Antibody Fv variants against a bacterial STAS domain-containing protein

The site on this bacterial STAS domain-containing protein posed a mixed chemical problem. Its helices and loops set nonpolar side chains among charged ones, so a binder had to cover greasy surface without stranding polar groups away from water. None of these binders was made or assayed, and all structures and binding effects were predicted.

Target: MPIEYRKNLAVLTDNVTVEEAEGLLGWVQERPEARVDLAGCQHLHTAVLQVLMAADLRVTAWPADAELTAWLRTVLRDRQAA

Starting Fv: VH: QVQLQESGPGLVKPSETLSLTCTVSGFSLRVFLIHWVRQAPGKGLEWLGVISSHQNTYYNTPFTSRLTISVDTSKNQFSLKLSSVTAADTAVYYCARSIILYFDHWGQGTLVTVSS VL: EIVLTQSPDFQSVTPKEKVTITCRASQSVDSTLHWYQQKPDQSPKLLIKHASTLVSGIPSRFSGSGSGTDFTLTINSLEAEDAATYYCQQSESLLATFGQGTKLEIK

Folding the sequences together gives this model.
Amino acid sequence: MPIEYRKNLAVLTDNVTVEEAEGLLGWVQERPEARVDLAGCQHLHTAVLQVLMAADLRVTAWPADAELTAWLRTVLRDRQAA
Amino acid sequence: QVQLQESGPGLVKPSETLSLTCTVSGFSLRVFLIHWVRQAPGKGLEWLGVISSHQNTYYNTPFTSRLTISVDTSKNQFSLKLSSVTAADTAVYYCARSIILYFDHWGQGTLVTVSS
Amino acid sequence: EIVLTQSPDFQSVTPKEKVTITCRASQSVDSTLHWYQQKPDQSPKLLIKHASTLVSGIPSRFSGSGSGTDFTLTINSLEAEDAATYYCQQSESLLATFGQGTKLEIK
């Protein structure tokens, strides 16, 4: 169960594979205030990454793995710091 | 109806900057990415980079020092700037959209010739 | 970079024949490989997504197969309008790449 969906928060954990991308896309399309929690995410497929890049999701927590976080920060803007 | 349309000058001098615009309509920018792809005359397709409506970008490695892709969401316009052009940059330039991984709609393309 | 190598580069074909085009990836792309048709002076048109899923509106004579590194596009009964250049594209990497193209002409 790599993605847990709450009202306006998607929690990504462990290995988030290509099979999760269409579900995430559909969930985001109906939720303009959607946010994402990546704290427990260890890997995500490029399909999932593209959904995150396209949608304006605030990242509420970044992965524990520093190398993965550094990579994701190069392609996802760090928003809402102000 | 989904539409993408490229525009820009047909001729650019060597060493100058190539500037193009992709104007889009018929879809929400929130869940799609816009890609730029070029095709030199008689050659294959070369992916240049991708941008979201929120400025999340990624560029093909050989272009990282010369390429800038940007968006103006108030105009539904995506822009490409390629600096220091040479004859090797002569190509038809396309913008294309993706939802997940593949390019389902393409613009008509615009030919840019780099010549003195 | 994931390099895609298509075969053949060019093929002259007779209508109603079965045509097979291959695409080989330099490393596994699982099923994230897509096929496009490009007619002269036109932009590319998506035919097959995710190796084998036919796009809505594309004739059923087109099919795709394969996973990992070896993929095939098949036209089961070629029609004159299928004369075009065909490209594979992978998206396993965020850096998208295309095969060099396969040009089909009608005899």

Binder residues are labelled heavy or light, and unlabelled ones belong to the target. Numbering runs sequentially along each chain and follows no antibody scheme.

1. Heavy Arg30 to Val was paired with heavy Leu33 to Tyr. The arginine had hydrogen-bonded to the backbone of target Val28 and Arg31, and the leucine had rested on Gln50, Met53 and Ala54. These mutations yielded a far looser predicted binder than the starting design, with no reliable pose. Lost hydrogen bonds or crowding by the ring could have been responsible.

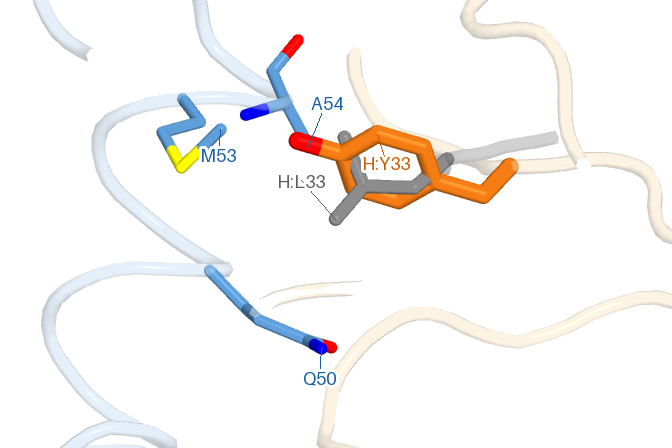
Heavy Leu33 to Tyr, with the old side chain gray, the new one orange, and target Gln50, Met53 and Ala54 blue. Dashes in these pictures mark polar contacts in a single prediction; the text counts only contacts that most of the models share.

2. Heavy Val31 to His came with heavy Gln55 to Asp. The valine had lain against Leu25 and Gln29, while the glutamine only grazed Arg77. When both were introduced, predicted binding improved, and this mutant became the running best. The histidine met Val28, Gln29 and Ala55, and the aspartate formed a salt bridge with Arg77. Charge pairing and the ring's longer reach may both have helped.

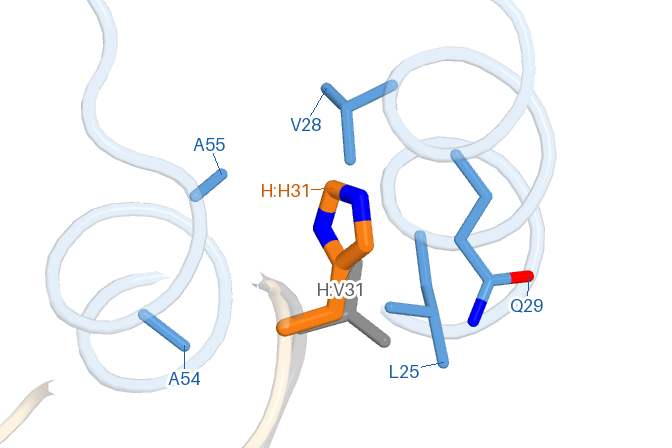
Heavy Val31 to His beside target Leu25, Val28, Gln29 and Ala55.

3. Heavy His31 to Val accompanied light Glu92 to Asp. The histidine had touched Val28, Gln29 and Ala55, and the glutamate had hydrogen-bonded to His45 and Thr46. In modelled binding, the mutant was impaired. Valine returned to Leu25 and Gln29, the shorter acid kept its hydrogen bonds but stopped packing against His45, and heavy Asp55 lost its salt bridge. Reduced reach at either position was a plausible cause.

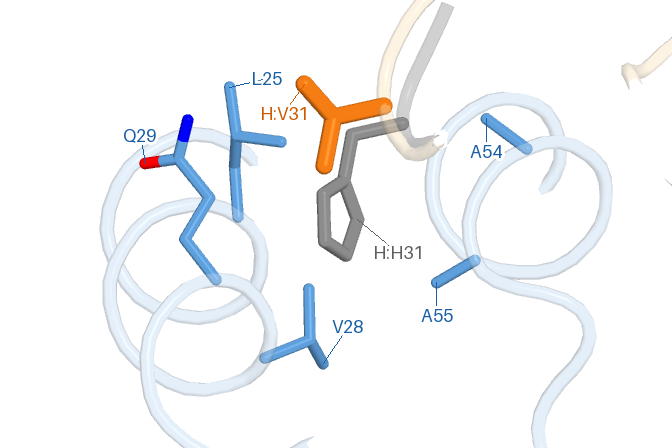
Heavy His31 to Val near target Leu25, Val28, Gln29 and Ala55.

4. Heavy Asp55 to Glu lengthened the partner of Arg77, and heavy Ile100 to Tyr replaced a residue nestled among Ala21, Glu22, Leu25, Ala47 and Val51. Against the target, the pair made for a worse predicted binder. The glutamate hardly reached Arg77, and the tyrosine traded Glu22 for Gln50, adding a backbone hydrogen bond there. The longer acid may have misplaced its charge, or the ring may have displaced neighbouring contacts.

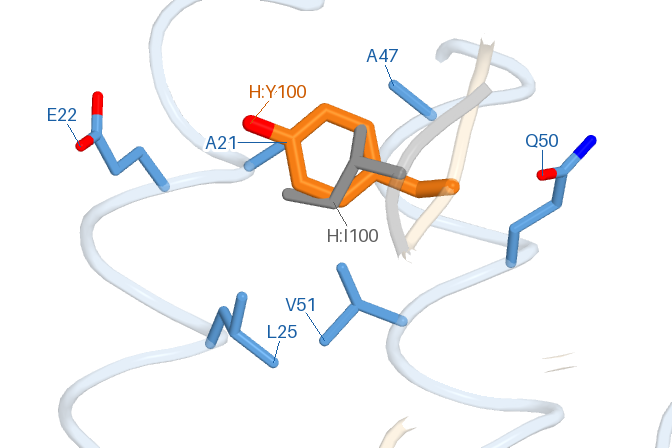
Heavy Ile100 to Tyr among target Ala21, Glu22, Leu25, Ala47, Gln50 and Val51.

5. Heavy His54 to Asp was combined with heavy Asn56 to Phe. The histidine had contacted Asp56 and bonded to the Ala54 backbone, and the asparagine had bonded to the backbone of Met53 and Arg77. With these mutations, computed binding went down sharply, and no dependable pose emerged. An acid near target Asp56 could have been repelled, and phenylalanine had no polar group to replace the amide.

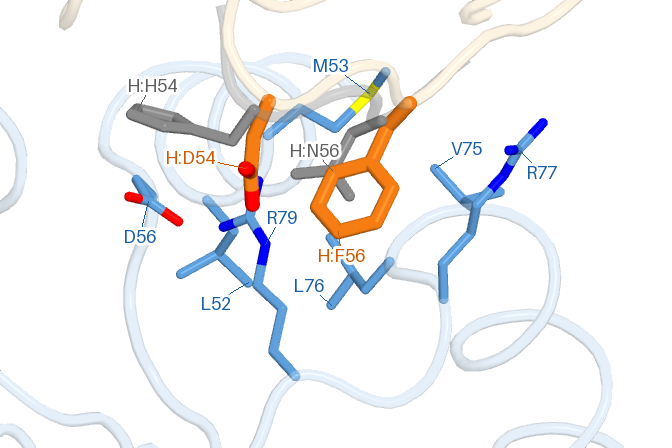
Heavy His54 to Asp and Asn56 to Phe near target Met53, Asp56, Val75 and Arg77.

6. Heavy His31 to Val and heavy His54 to Arg removed one ring from Val28, Gln29 and Ala55 and another from Ala54 and Asp56. Applied to the running best, they yielded a looser predicted binder. The arginine formed a salt bridge with Asp56, but the bridge from heavy Asp55 to Arg77 disappeared and the valine shifted to Leu25 and Gln29. The new charge pair apparently did not offset the losses.

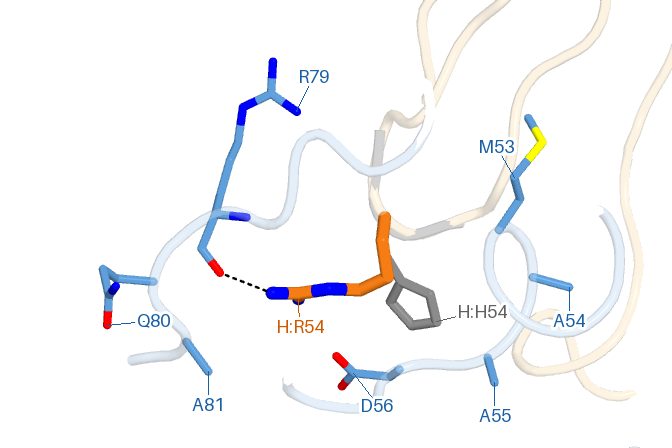
Heavy His54 to Arg beside target Ala54, Ala55, Asp56 and Arg79.

7. Heavy Asn56 to Ile replaced the amide bonded to the Met53 and Arg77 backbone, and light Ser93 to Arg changed a residue skimming Thr46. Once both were introduced, predicted binding weakened. Isoleucine lay against Met53, Val75 and Arg77 without hydrogen bonds, while the arginine reached Trp71 and bonded through its backbone to Thr46. Heavy Ser52, heavy Asp55 and light Glu92 also lost polar contacts, suggesting that added packing could not replace that network.

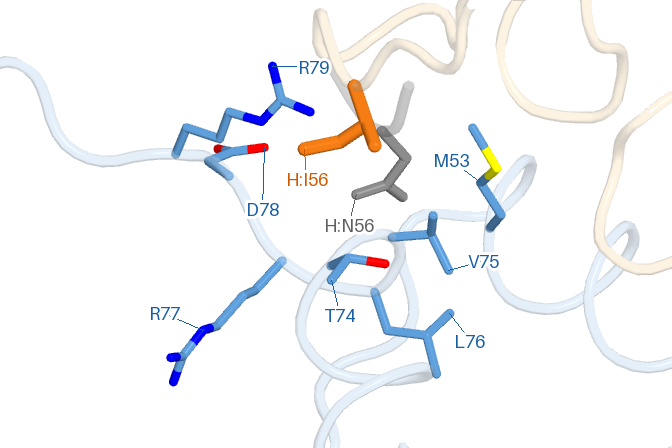
Heavy Asn56 to Ile near target Met53, Val75 and Arg77.

8. Heavy His31 to Leu and heavy His54 to Tyr again replaced the histidines, the first on Val28, Gln29 and Ala55, the second on Ala54 and Asp56. Binding-wise, the mutant was predicted to be about unchanged, and it was not carried forward. Leucine covered Leu25, Gln29 and Ala55, and tyrosine spread over Ala54, Ala55 and Asp56. This packing, with new backbone hydrogen bonds, perhaps balanced the loss of the Arg77 salt bridge.

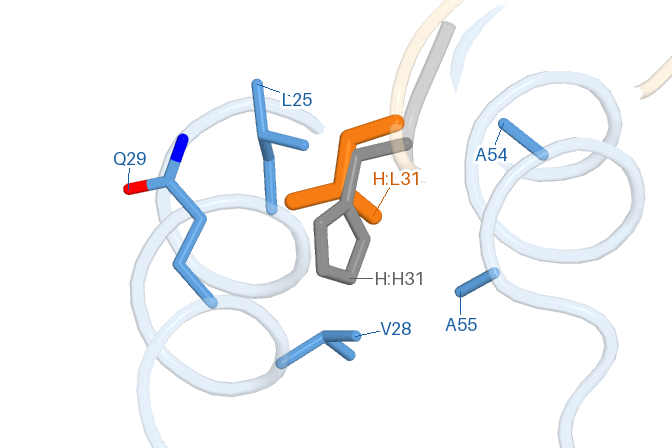
Heavy His31 to Leu beside target Leu25, Gln29 and Ala55.

9. Heavy Val50 to Glu went in with heavy Ser52 to Asp. The valine had brushed Met53, and the serine had hydrogen-bonded to its backbone. The pair made for a far worse predicted binder, which could not be placed with confidence. Two carboxylates beside a methionine were probably costly to strip of water, and aspartate could not donate a hydrogen bond as a hydroxyl does.

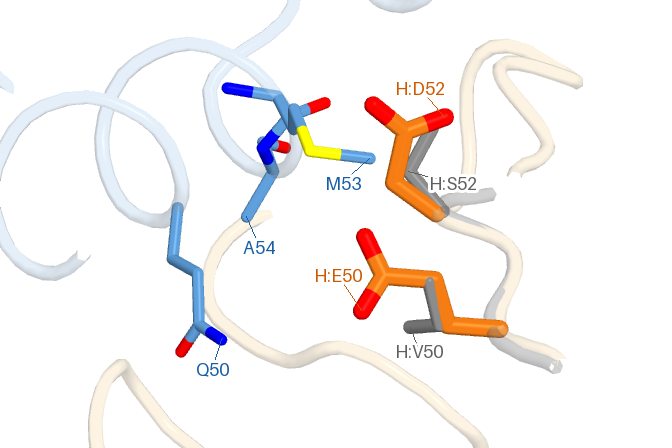
Heavy Val50 to Glu and Ser52 to Asp, overlaid on the earlier pose, with target Gln50, Met53 and Ala54.

10. Heavy His31 to Tyr enlarged the ring on Val28, Gln29 and Ala55, and heavy Ser98 to Gln extended a residue just within reach of Gln50. With both made, computed binding fell steeply. The tyrosine touched Leu25 and Gln29 and the glutamine hydrogen-bonded to Gln50, but heavy Ser52, Asp55 and Asn56 all lost contacts. Either larger side chain may have levered the heavy CDR2 loop out of position.

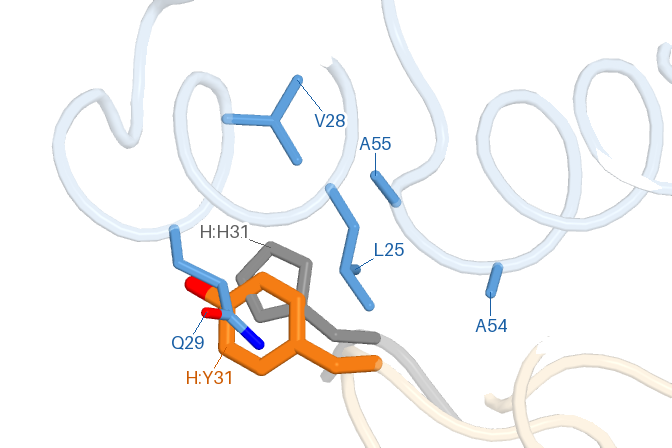
Heavy His31 to Tyr near target Leu25, Val28, Gln29 and Ala55.

11. Heavy His54 to Val was joined by light Ala96 to Ser. The histidine had engaged Asp56 and the Ala54 backbone, whereas the alanine had no lasting target contact. On their introduction, predicted binding improved, giving a new running best. Valine still touched Asp56, the serine stayed clear of the target, and heavy Arg30 gained a salt bridge with Asp56. The compact valine may have made room for that pairing, though an indirect effect of the serine remained possible.

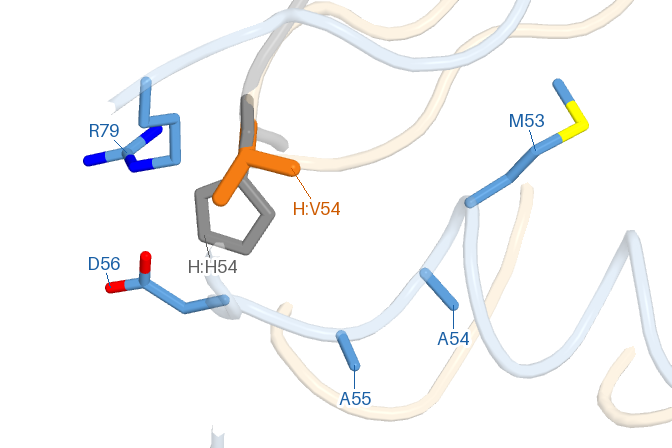
Heavy His54 to Val beside target Ala54, Ala55 and Asp56.

12. Heavy Val54 to Leu altered the contact with Asp56, and heavy Tyr58 to Trp replaced the ring lying on Trp71 and Val75. In modelled binding, the mutant was severely impaired. Leucine still met Asp56, but the tryptophan kept only Val75, heavy Arg30 lost its salt bridge, and light Leu94 left Val75. Since bulky tyrosine had been tolerated at heavy 54, a poorly fitting indole seemed the likelier cause.

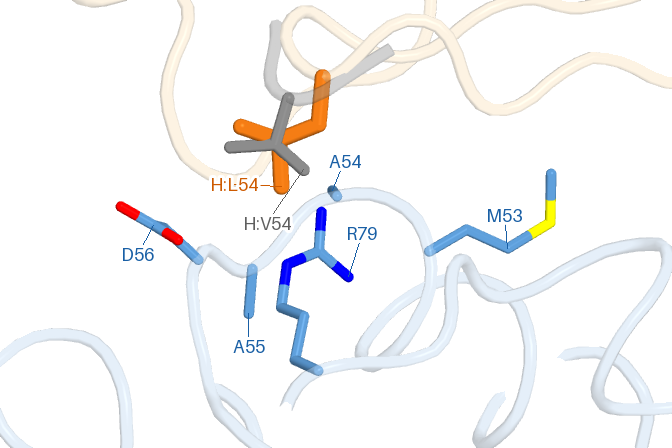
Heavy Val54 to Leu near target Ala54, Ala55 and Asp56.

13. Heavy Asn56 to Leu changed the backbone partner of Met53 and Arg77, and heavy Leu101 to Thr shortened a side chain covering His45, Thr46 and Ala47. Against the target, this made for a much worse predicted binder. The new leucine touched Met53, Leu76 and Arg77 without hydrogen bonds. Threonine kept only Ala47 and a backbone bond to Gln50, so polar anchoring and nonpolar coverage probably both suffered.

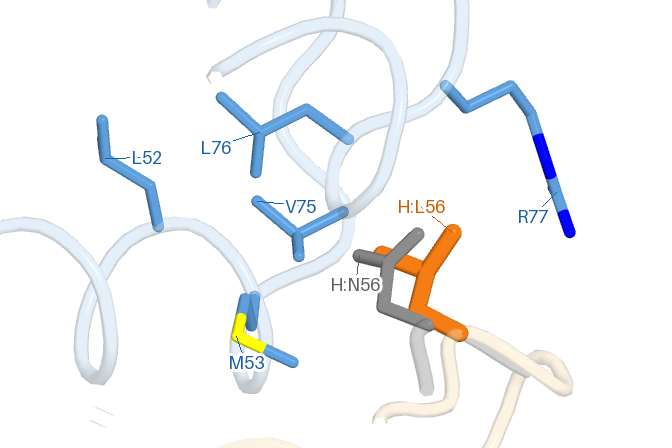
Heavy Asn56 to Leu among target Met53, Val75, Leu76 and Arg77.

14. Heavy Ser52 to Val replaced the hydroxyl bonded to the Met53 backbone, and heavy Tyr58 to Asp replaced the ring on Trp71 and Val75. With these mutations, predicted binding went far down, leaving no trustworthy pose. The valine side chain could not hydrogen-bond, and a small acid was an unlikely match for that greasy patch. Either might have sufficed.

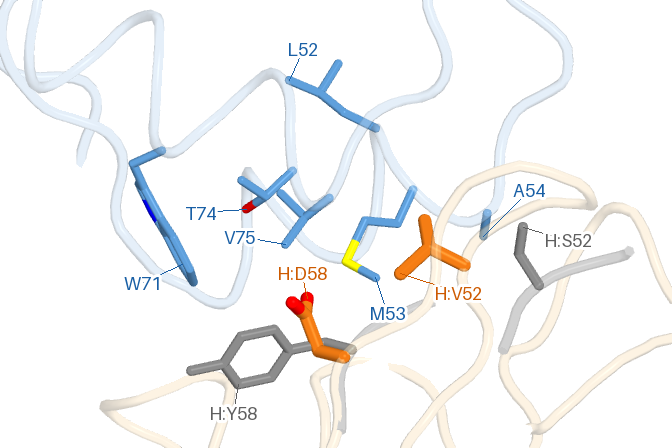
Heavy Ser52 to Val and Tyr58 to Asp, overlaid on the earlier pose, with target Met53, Trp71 and Val75.

15. Heavy Val54 to Phe came with heavy Asn56 to Trp. The valine had touched Asp56, and the asparagine had sat against Met53, Val75 and Leu76 while bonding to the target backbone. Together the mutations yielded a far looser predicted binder, whose placement was uncertain. As in every mutant lacking heavy Asn56, losing the amide was a likely cause, here perhaps compounded by bulk.

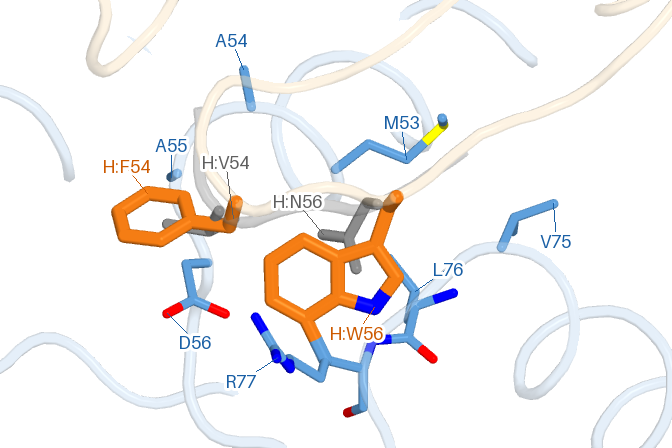
Heavy Val54 to Phe and Asn56 to Trp near target Met53, Asp56, Val75 and Arg77.

16. Heavy Leu29 to Ile changed a residue with no persistent target contact, and heavy Phe32 to Val changed one that grazed Ala54. When both were introduced, computed binding improved, and the mutant became the running best. Neither new side chain added contacts, but heavy His31 gained a backbone-to-backbone hydrogen bond with Ala54, and heavy Ser52 settled against the same alanine. Heavy Arg30 lost its salt bridge and heavy Ile99 left Leu25. The heavy CDR1 loop may have seated better, although the contacts gave no clear explanation.

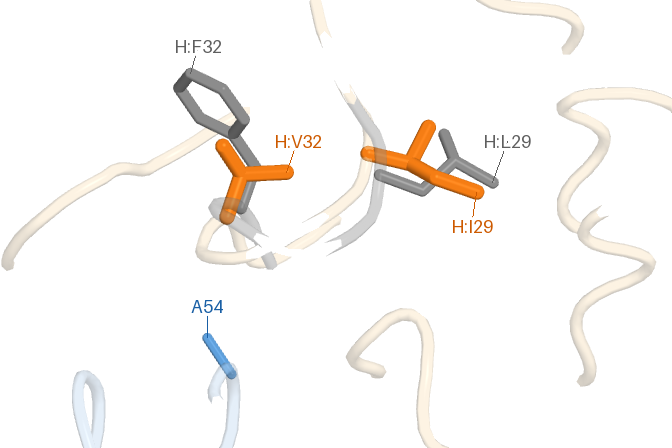
Heavy Leu29 to Ile and Phe32 to Val with target Ala54.

17. Light Ser93 to Tyr was paired with light Leu94 to Asp. The serine had skimmed Thr46, and the leucine had lain among Thr46, Met53, Trp71 and Val75. Binding-wise, the mutant was predicted to be impaired. Tyrosine remained marginal at Thr46, and the aspartate held no steady contact. Leaving that largely nonpolar patch uncovered was the probable cost.

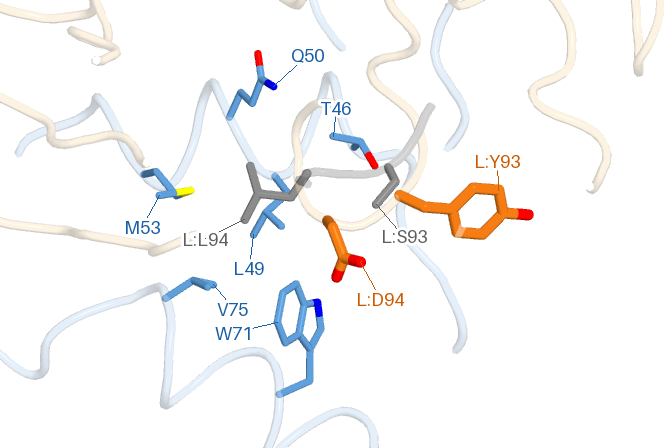
Light Ser93 to Tyr and Leu94 to Asp near target Thr46, Met53, Trp71 and Val75.

Mutant 16 was the best overall, with a confidently modelled interface and far better predicted binding than the start. It carried heavy Leu29 to Ile, Val31 to His, Phe32 to Val, His54 to Val and Gln55 to Asp, plus light Ala96 to Ser.

Final Fv: VH: QVQLQESGPGLVKPSETLSLTCTVSGFSIRHVLIHWVRQAPGKGLEWLGVISSVDNTYYNTPFTSRLTISVDTSKNQFSLKLSSVTAADTAVYYCARSIILYFDHWGQGTLVTVSS VL: EIVLTQSPDFQSVTPKEKVTITCRASQSVDSTLHWYQQKPDQSPKLLIKHASTLVSGIPSRFSGSGSGTDFTLTINSLEAEDAATYYCQQSESLLSTFGQGTKLEIK

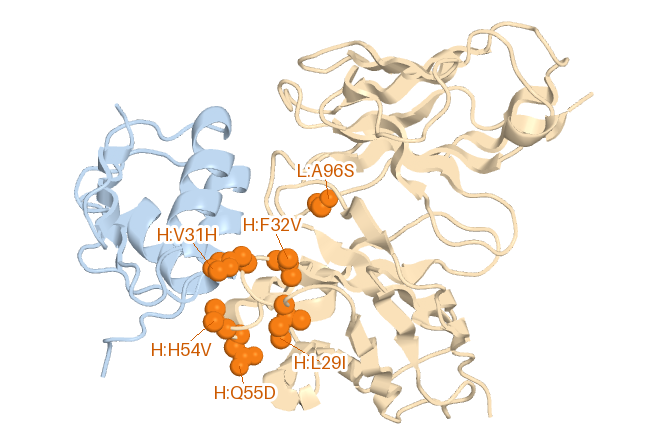
The final complex, with the target pale blue, the binder pale orange and side chains differing from the start as orange spheres.

Because mutations came in pairs, preferences at single positions remained inferences. The predictions favored small hydrogen-bonding side chains against the target backbone, namely heavy Ser52 at Met53 and heavy Asn56 at Met53 and Arg77. Around them they favored close nonpolar packing: heavy Leu33 on Met53 and Ala54, heavy Tyr58 and light Leu94 on Trp71 and Val75, heavy Ile100 around Leu25 and Val51, and heavy Leu101 on Thr46 and Ala47.

Elsewhere they favored heavy Asp55 opposite Arg77, light Glu92 on His45, and histidine at heavy 31 with compact valine at heavy 54, although leucine and tyrosine were tolerated together at those two positions. Heavy Ile29 and Val32 appeared to help indirectly. The predictions argued against acids facing the Met53, Trp71 and Val75 patch, nonpolar replacements for the backbone-binding residues, and larger aromatic rings at heavy 33, 58 or 100.